Our target was an RNA-binding protein from an Eisenbacteria bacterium: MRLDLVLNHLCVFKTRSQAGKACDGGRVWVNGEAARASRPVHVGDVIRFRDSLARFEEEIEVLEVPSGPVPKSRAREMFRVLERRRIENPWDE

Our starting binder was this nanobody: QVQLVESGGGLVQAGGSLRLSCAASGFTISGTNSHWYRQAPGKEREWVAAIVRYTGGTHYADSVKGRFTISRDNAKNTVYLQMNSLKPEDTAVYYCNVNKYDPGKPAKTYWGQGTQVTVSA

The two are predicted to dock like this:
């Protein structure tokens, strides 16, 4: 399933359009590489992303790949938050 | 120093078998989510298989299900890809990819340099 859809179905981004803009804006990495919205996602992938203001960065481990929309409570079971931090140095990748 | 070294590639006839190895040093492979990817010339990189950290749960691309088996040997700190019933379309450079998780630190992702697999008709 495409990265933008997965991010939306996991409720990481509220809309697919927001997830797509994040990918196209270079704010999403999969397994350490900048990723386009169309990149397939698989179990065990690590997704790192920044908000639109680049003030926060979050990193998640994919436990299950959704086949479509899921309730928020179910979505929370399909990934694990590995790290969340404030971005205080804009040079920090 | 952290390293991933793939080996076991080569030339094989269609219907044959190969076993790829991804040997890890500088960290413990069982604590990582490990993947095999492949890339044929002129094509996009394709995910092949994954083995999940600690539990050892396995997942496969539809194109390789029933023919390829991913496994992990914790004593040798190595991930394997057993490839059976090989087809010419399996020809690619195969890459090992590993996500290492340390408590309190960002996950670290490592890629090997790849090993060539060529399947002749």
């Amino acid at each position: 399933m495409r990265l933008d859809l997965v991010l939306n179905h996991l409720c990481v981004f509220k809309t697919r359009s927001q997830a797509g803009k994040a990918c196209d804006g270079g704010r999403v990495w999969v397994n350490g590489e900048a990723a386009r919205a169309s990149r397939p996602v698989h179990v065990g992938d690590v997704i790192r992303f920044r908000d639109s203001l680049a003030r926060f960065e979050e990193e998640i481990e994919v436990l299950e790949v959704p086949s479509g929309p899921v309730p928020k409570s179910r979505a929370r079971e399909m990934f694990r938050v590995l790290e969340r931090r404030r971005i205080e140095n804009p040079w920090d990748e | 120093q952290v390293q991933l070294v793939e080996s076991g590639g080569g030339l094989v006839q269609a219907g044959g078998s190969l076993r790829l190895s991804c040997a890890a040093s500088g960290f413990t492979i069982s604590g990582t989510n490990s993947h095999w990817y492949r890339q044929a010339p002129g094509k996009e990189r394709e995910w092949v298989a994954a083995i999940v950290r600690y539990t050892g749960g396995t997942h496969y691309a539809d194109s390789v299900k029933g023919r390829f088996t991913i496994s992990r040997d914790n004593a040798k700190n190595t991930v394997y890809l057993q490839m059976n019933s090989l087809k010419p379309e399996d020809t690619a450079v195969y890459y090992c990819n590993v996500n290492k998780y340390d408590p309190g630190k960002p996950a670290k992702t490592y890629w090997g340099q790849g090993t060539q697999v060529t399947v002749s008709a």

Let's look at the site, numbering each chain sequentially rather than by antibody convention. The target offered strands carrying Gly44, hydrophobic Val46 and Leu82, and acidic Glu59 and Glu61, with Asn31 and Val43 in nearby loops. The binder's Asn33, His35 and Asn99 gathered around target Gly44, while its Tyr101 covered the hydrophobic pair.

Every structure and outcome you'll meet was computed, not measured. I'll call the best design so far the template, and residues are the binder's unless I assign them to the target.

## Trial 1

Together, N33S, N99Q, Y101A and D102S were predicted to be unfavorable for binding. Both asparagines had made hydrogen bonds, and Tyr101 had supplied a broad packing surface. The variant had no reliable pose, so I can only suspect those interactions suffered.

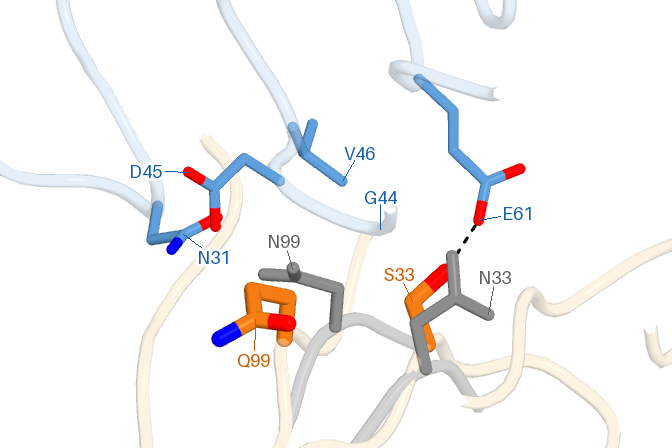
N99Q and N33S near target Asn31, Gly44 and Glu61, with old side chains gray, new ones orange and target residues blue. In every panel, a dashed line is a polar contact in that particular model; the text goes by what most predictions agree on, which may be fewer bonds.

## Trial 2

The expected effect of N33Y, N97P, A107Q and T109S was much weaker binding. The new contacts were uncertain, but tyrosine may have crowded Asn33's place against target Gly44, and proline may have distorted the base of CDR3.

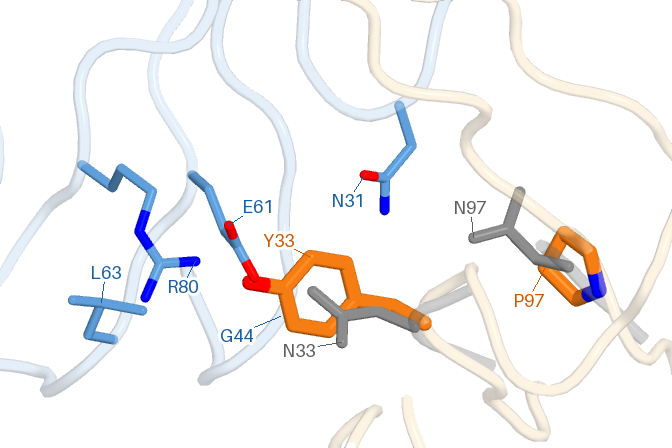
N33Y and N97P, overlaid on the template's pose, near target Asn31, Gly44 and Glu61.

## Trial 3

The H59I variant's modelled binding was weaker than the template's. His59 had rested against target Val43. Isoleucine sounds like a natural partner for valine, yet no clear pose emerged; perhaps the flat ring mattered.

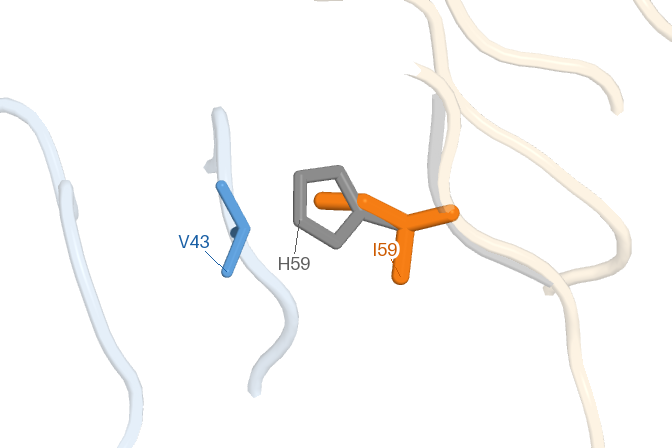
H59I, overlaid on the template's pose, beside target Val43.

## Trial 4

N33Y, R53Y, Y101K and T109F appeared to impair predicted binding. Asn33, Arg53 and Tyr101 had all contacted target Glu61, through a hydrogen bond, a salt bridge and packing, respectively. Replacing all three may have dismantled that cluster, though the resulting arrangement was unclear.

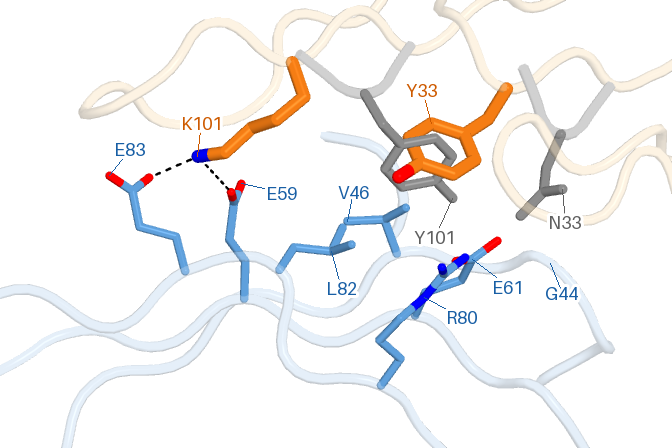
Y101K and N33Y near target Gly44, Val46, Glu61 and Leu82.

## Trial 5

After N33L, H35F, Y101E and K105N, the modelled interface was plausibly less stable. I had no dependable pose, but leucine and phenylalanine cannot make the old side-chain hydrogen bonds, and Glu101 risked repelling target Glu61.

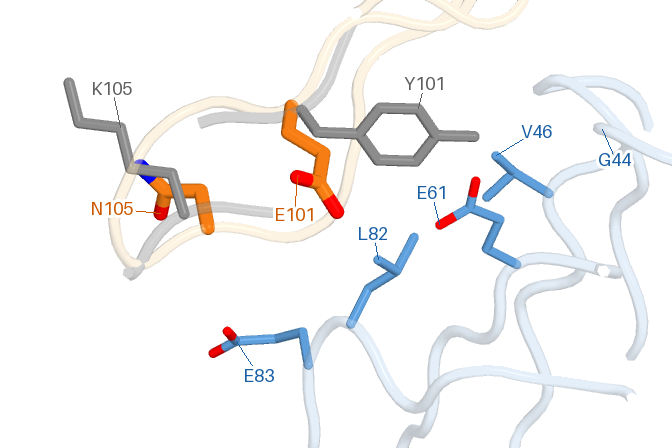
Y101E and K105N, overlaid on the template's pose, near target Val46, Glu61 and Glu83.

## Trial 6

N97H, N99P, P106R and T109L were computed to be unfavorable. Asn99 had hydrogen-bonded to the target's Asn31 and Gly44 backbone, which proline's side chain cannot do. With the pose unresolved, that remained just one possible cause.

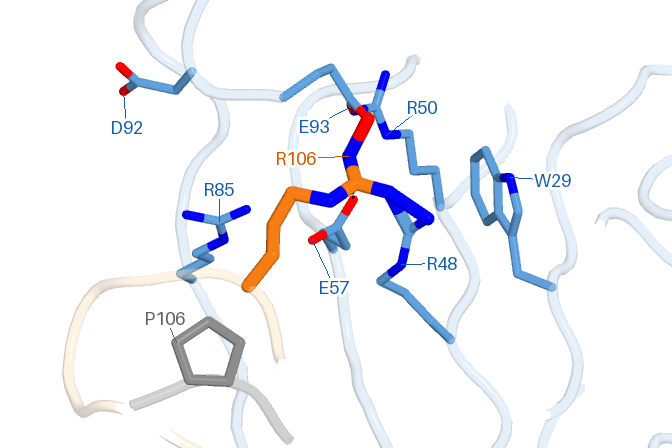
P106R with target Trp29, Arg48, Glu57 and Arg85.

## Trial 7

The predicted effect of N33V alone was weaker binding. Valine's placement was uncertain, but it lacks the amide that had hydrogen-bonded to target Glu61. I took this as a sign that the position needed polarity.

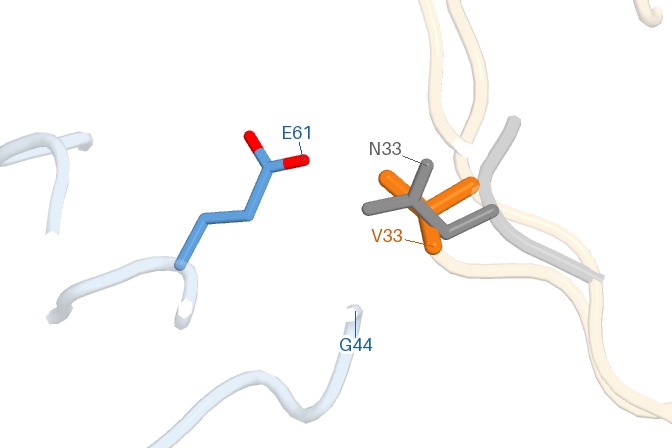
N33V beside target Gly44 and Glu61.

## Trial 8

For the N97R variant, computed binding fell below the template's. Asn97 had only grazed target Asn31. A long, charged arginine may have been hard to accommodate, although no trustworthy pose confirmed that.

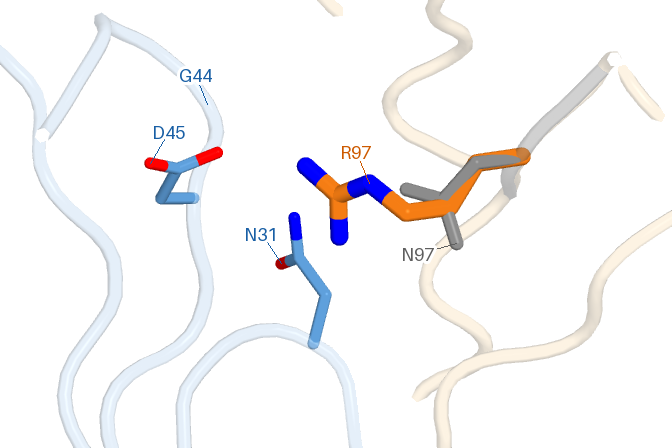
N97R, overlaid on the template's pose, near target Asn31, Gly44 and Asp45.

## Trial 9

R53A with P106L appeared to leave predicted binding about unchanged. The salt bridge to target Glu61 disappeared, while Leu106 reached the target's Glu59, Glu83 and Arg85, where proline had hardly made contact. Gains and losses, here and elsewhere, may have cancelled, and the template stayed.

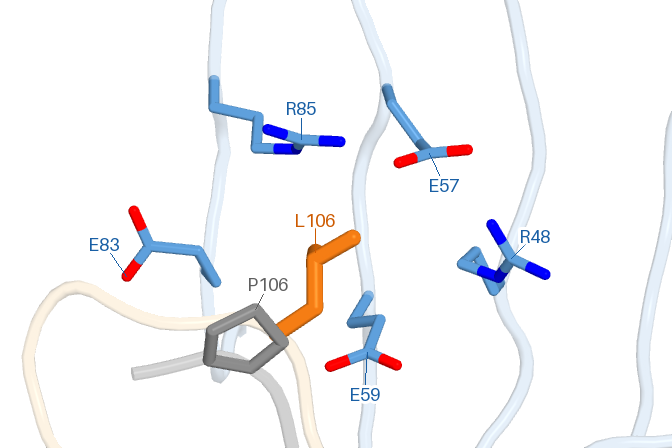
P106L near target Glu59, Glu83 and Arg85.

## Trial 10

With N33Q and N99Y, the computed interface was plausibly less stable. Both asparagines had sat against target Gly44. Longer side chains might not have fitted so near the backbone, but their positions could not be established.

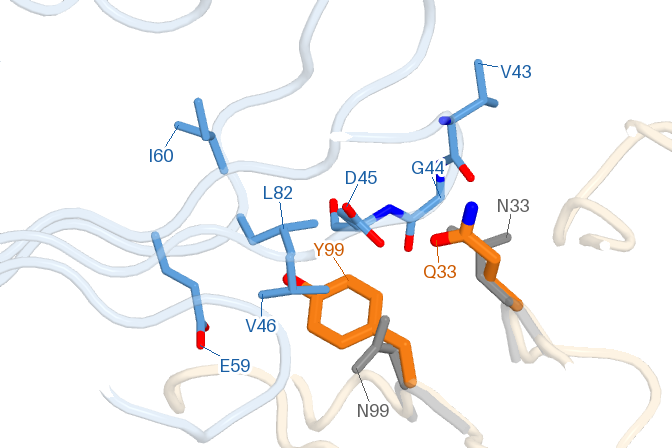
N99Y and N33Q, overlaid on the template's pose, near target Gly44 and Val46.

## Trial 11

N33L with Y101S drew an unfavorable prediction. The pair removed an amide that had bonded to target Glu61 and a ring that had covered target Val46 and Leu82. Either loss could have mattered, and the new geometry was uncertain.

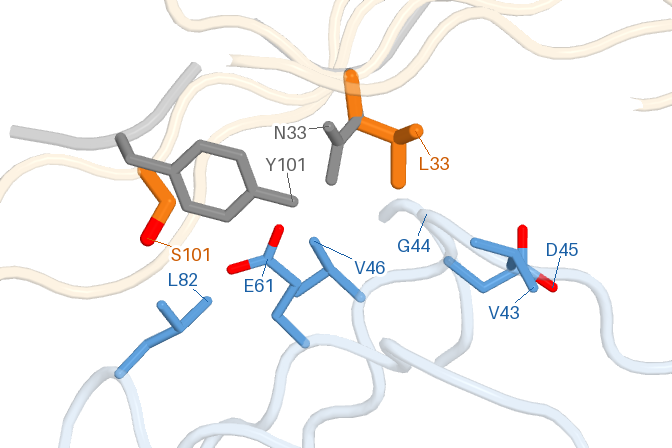
Y101S and N33L, overlaid on the template's pose, near target Val46, Glu61 and Leu82.

## Trial 12

G31T, V52T, N99D and Y101F were expected to weaken binding. Asp99 would have put a charge where a neutral amide had bonded to the target's Gly44 backbone. Without a settled pose, I couldn't single it out.

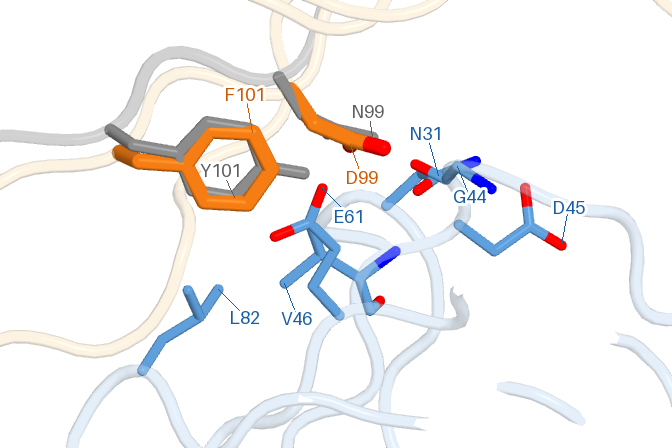
N99D and Y101F, overlaid on the template's pose, near target Asn31, Gly44 and Val46.

## Trial 13

The variant carrying V52W and A107H bound more weakly than the template in the prediction. Ala107 had nestled against target Val46, its backbone bonding to target Glu59. Both replacements added bulk, so crowding was possible, though the pose remained doubtful.

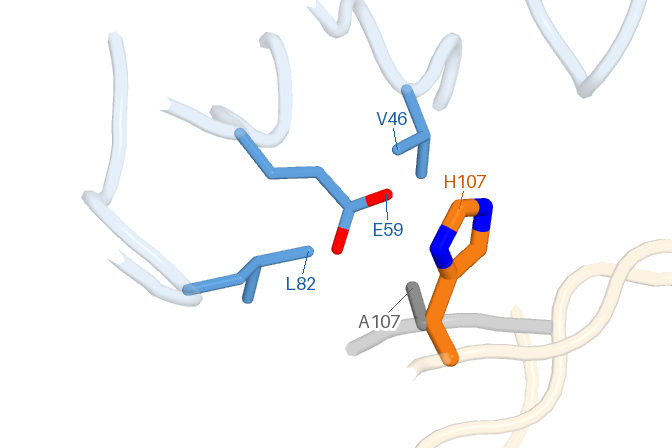
A107H near target Val46, Glu59 and Leu82.

## Trial 14

T28S with Y101F appeared to improve predicted binding greatly, and both entered the template. Position 28 made no lasting contact before or after. Phe101 kept tyrosine's partners, target Val46, Glu61 and Leu82, so shedding the hydroxyl may have suited this largely hydrophobic patch.

Elsewhere, Val52 and Pro106 gained packing, while His35 lost its hydrogen bond. Notice that Y101F had also featured in trial 12: a group's outcome cannot be assigned to each member.

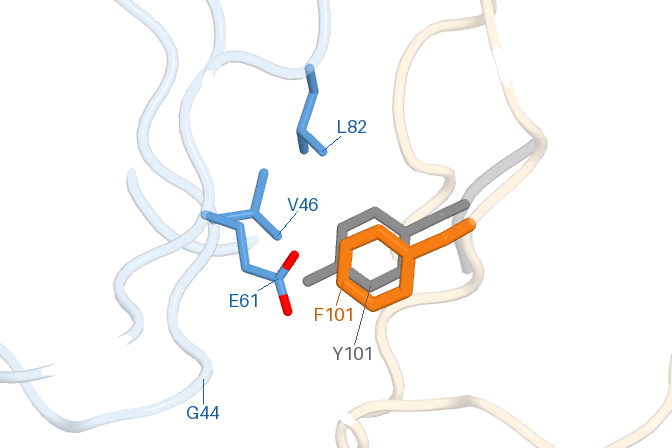
Y101F against target Val46, Glu61 and Leu82.

## Trial 15

After N97L, the interface was predicted to be far more stable, and this became the template. Leucine packed against target Asn31, which asparagine had merely brushed, and His35 regained its bond to the target's Gly44 backbone. Recalling arginine's result here, I inferred a preference for moderate, uncharged bulk.

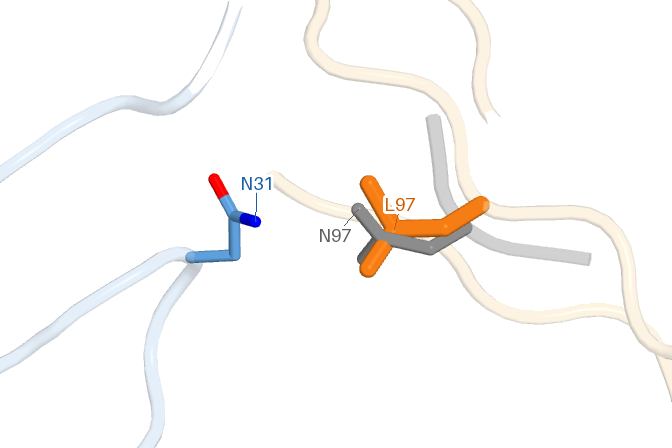
N97L beside target Asn31.

## Trial 16

R53F was modelled as unfavorable. Phenylalanine gave up the salt bridge to target Glu61 and found no stable partner, while Asn33, Phe101 and Pro106 each lost some packing. Arginine seemed useful despite nearby target Arg80; in trial 9, Leu106 may have offset its removal.

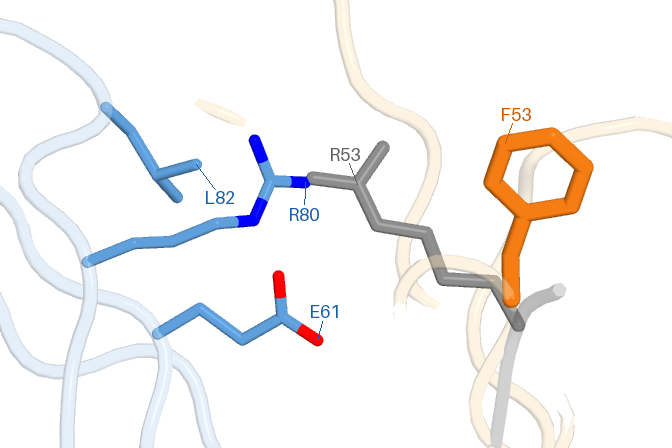
R53F near target Glu61, Arg80 and Leu82.

## Trial 17

The expected effect of R53L, G104A, A107S and T109S was far weaker binding. The serines added hydrogen bonds to the target's Glu59 and Asn31 backbone. However, Arg53's salt bridge, Ala107's packing against target Val46 and Asn99's bond to target Gly44 all vanished. The new bonds apparently did not repay those losses.

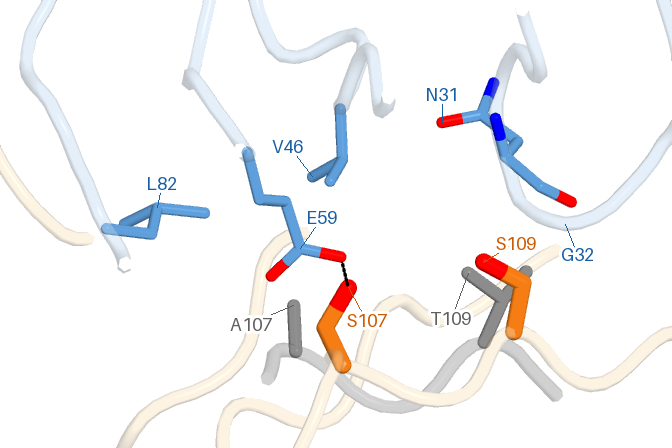
A107S and T109S near target Asn31, Val46 and Glu59.

## Trial 18

With N33D, V52I, R53V and N99Q, computed binding was much weaker than the template's. No convincing pose emerged, but adding a negative charge and removing a positive one beside target Glu61 could have turned attraction into repulsion.

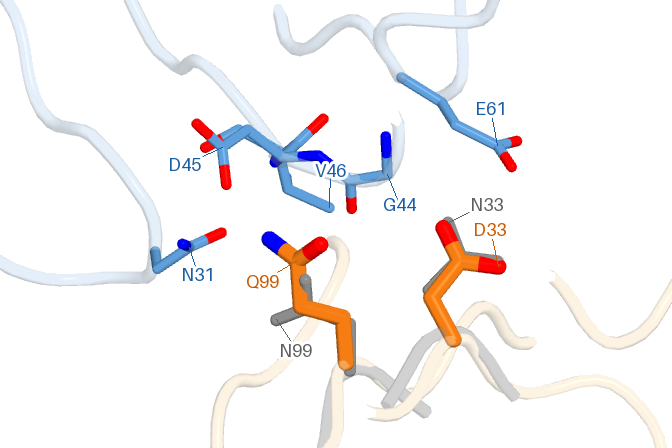
N33D and N99Q, overlaid on the template's pose, near target Asn31, Gly44 and Glu61.

## Trial 19

V52A, Y54N, K100V and P103E appeared to improve modelled binding, and all were kept. Ala52 touched target Val43 less than valine had, Asn54 just brushed target Arg80, and positions 100 and 103 still made no persistent contact. The contacts did not explain this gain.

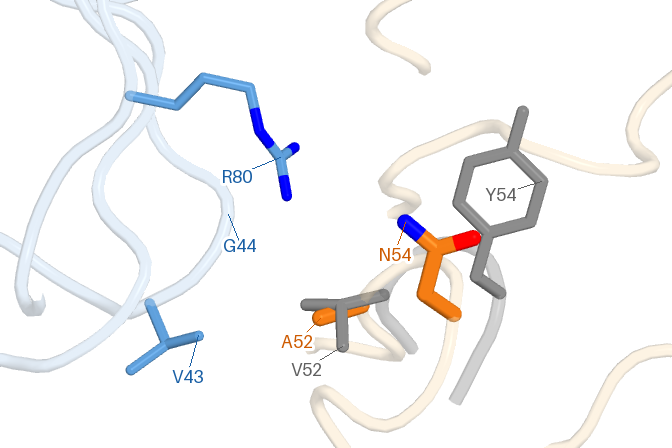
V52A and Y54N near target Val43, Gly44 and Arg80.

## The final design

That gave us the best design, predicted to bind far better than the start and carrying T28S, V52A, Y54N, N97L, K100V, Y101F and P103E: QVQLVESGGGLVQAGGSLRLSCAASGFSISGTNSHWYRQAPGKEREWVAAIARNTGGTHYADSVKGRFTISRDNAKNTVYLQMNSLKPEDTAVYYCLVNVFDEGKPAKTYWGQGTQVTVSA

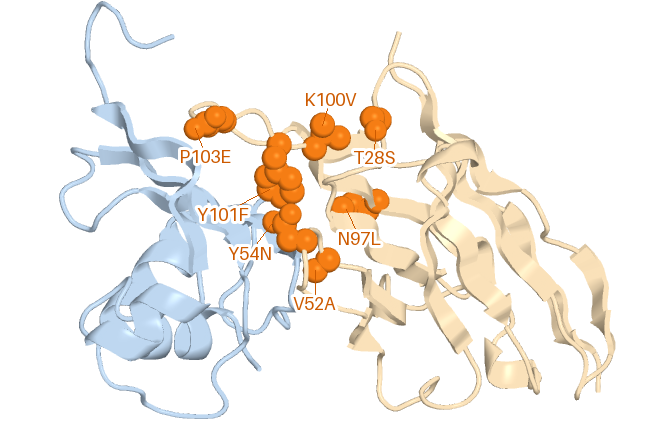
The final complex, with the target pale blue, the binder pale orange and side chains that differ from the start as orange spheres.

So what did this target want? The predictions favored compact hydrogen-bonding side chains, Asn33, His35 and Asn99, around the target's Gly44 backbone. Beside them, they favored nonpolar packing: Leu97 against target Asn31, small Ala107 against target Val46, and Phe101, though never tested alone, across target Val46 and Leu82.

They also favored keeping positive Arg53 opposite target Glu61 and the His59 ring against target Val43. The framework added salt bridges, from Glu44 to target Arg36 and Arg45 to target Glu33, which no trial probed.

The clearest things to avoid were valine at 33, phenylalanine at 53, isoleucine at 59 and arginine at 97. More tentatively, since the evidence came from combined replacements, the predictions argued against altering Asn99, enlarging Ala107 or losing the ring at 101.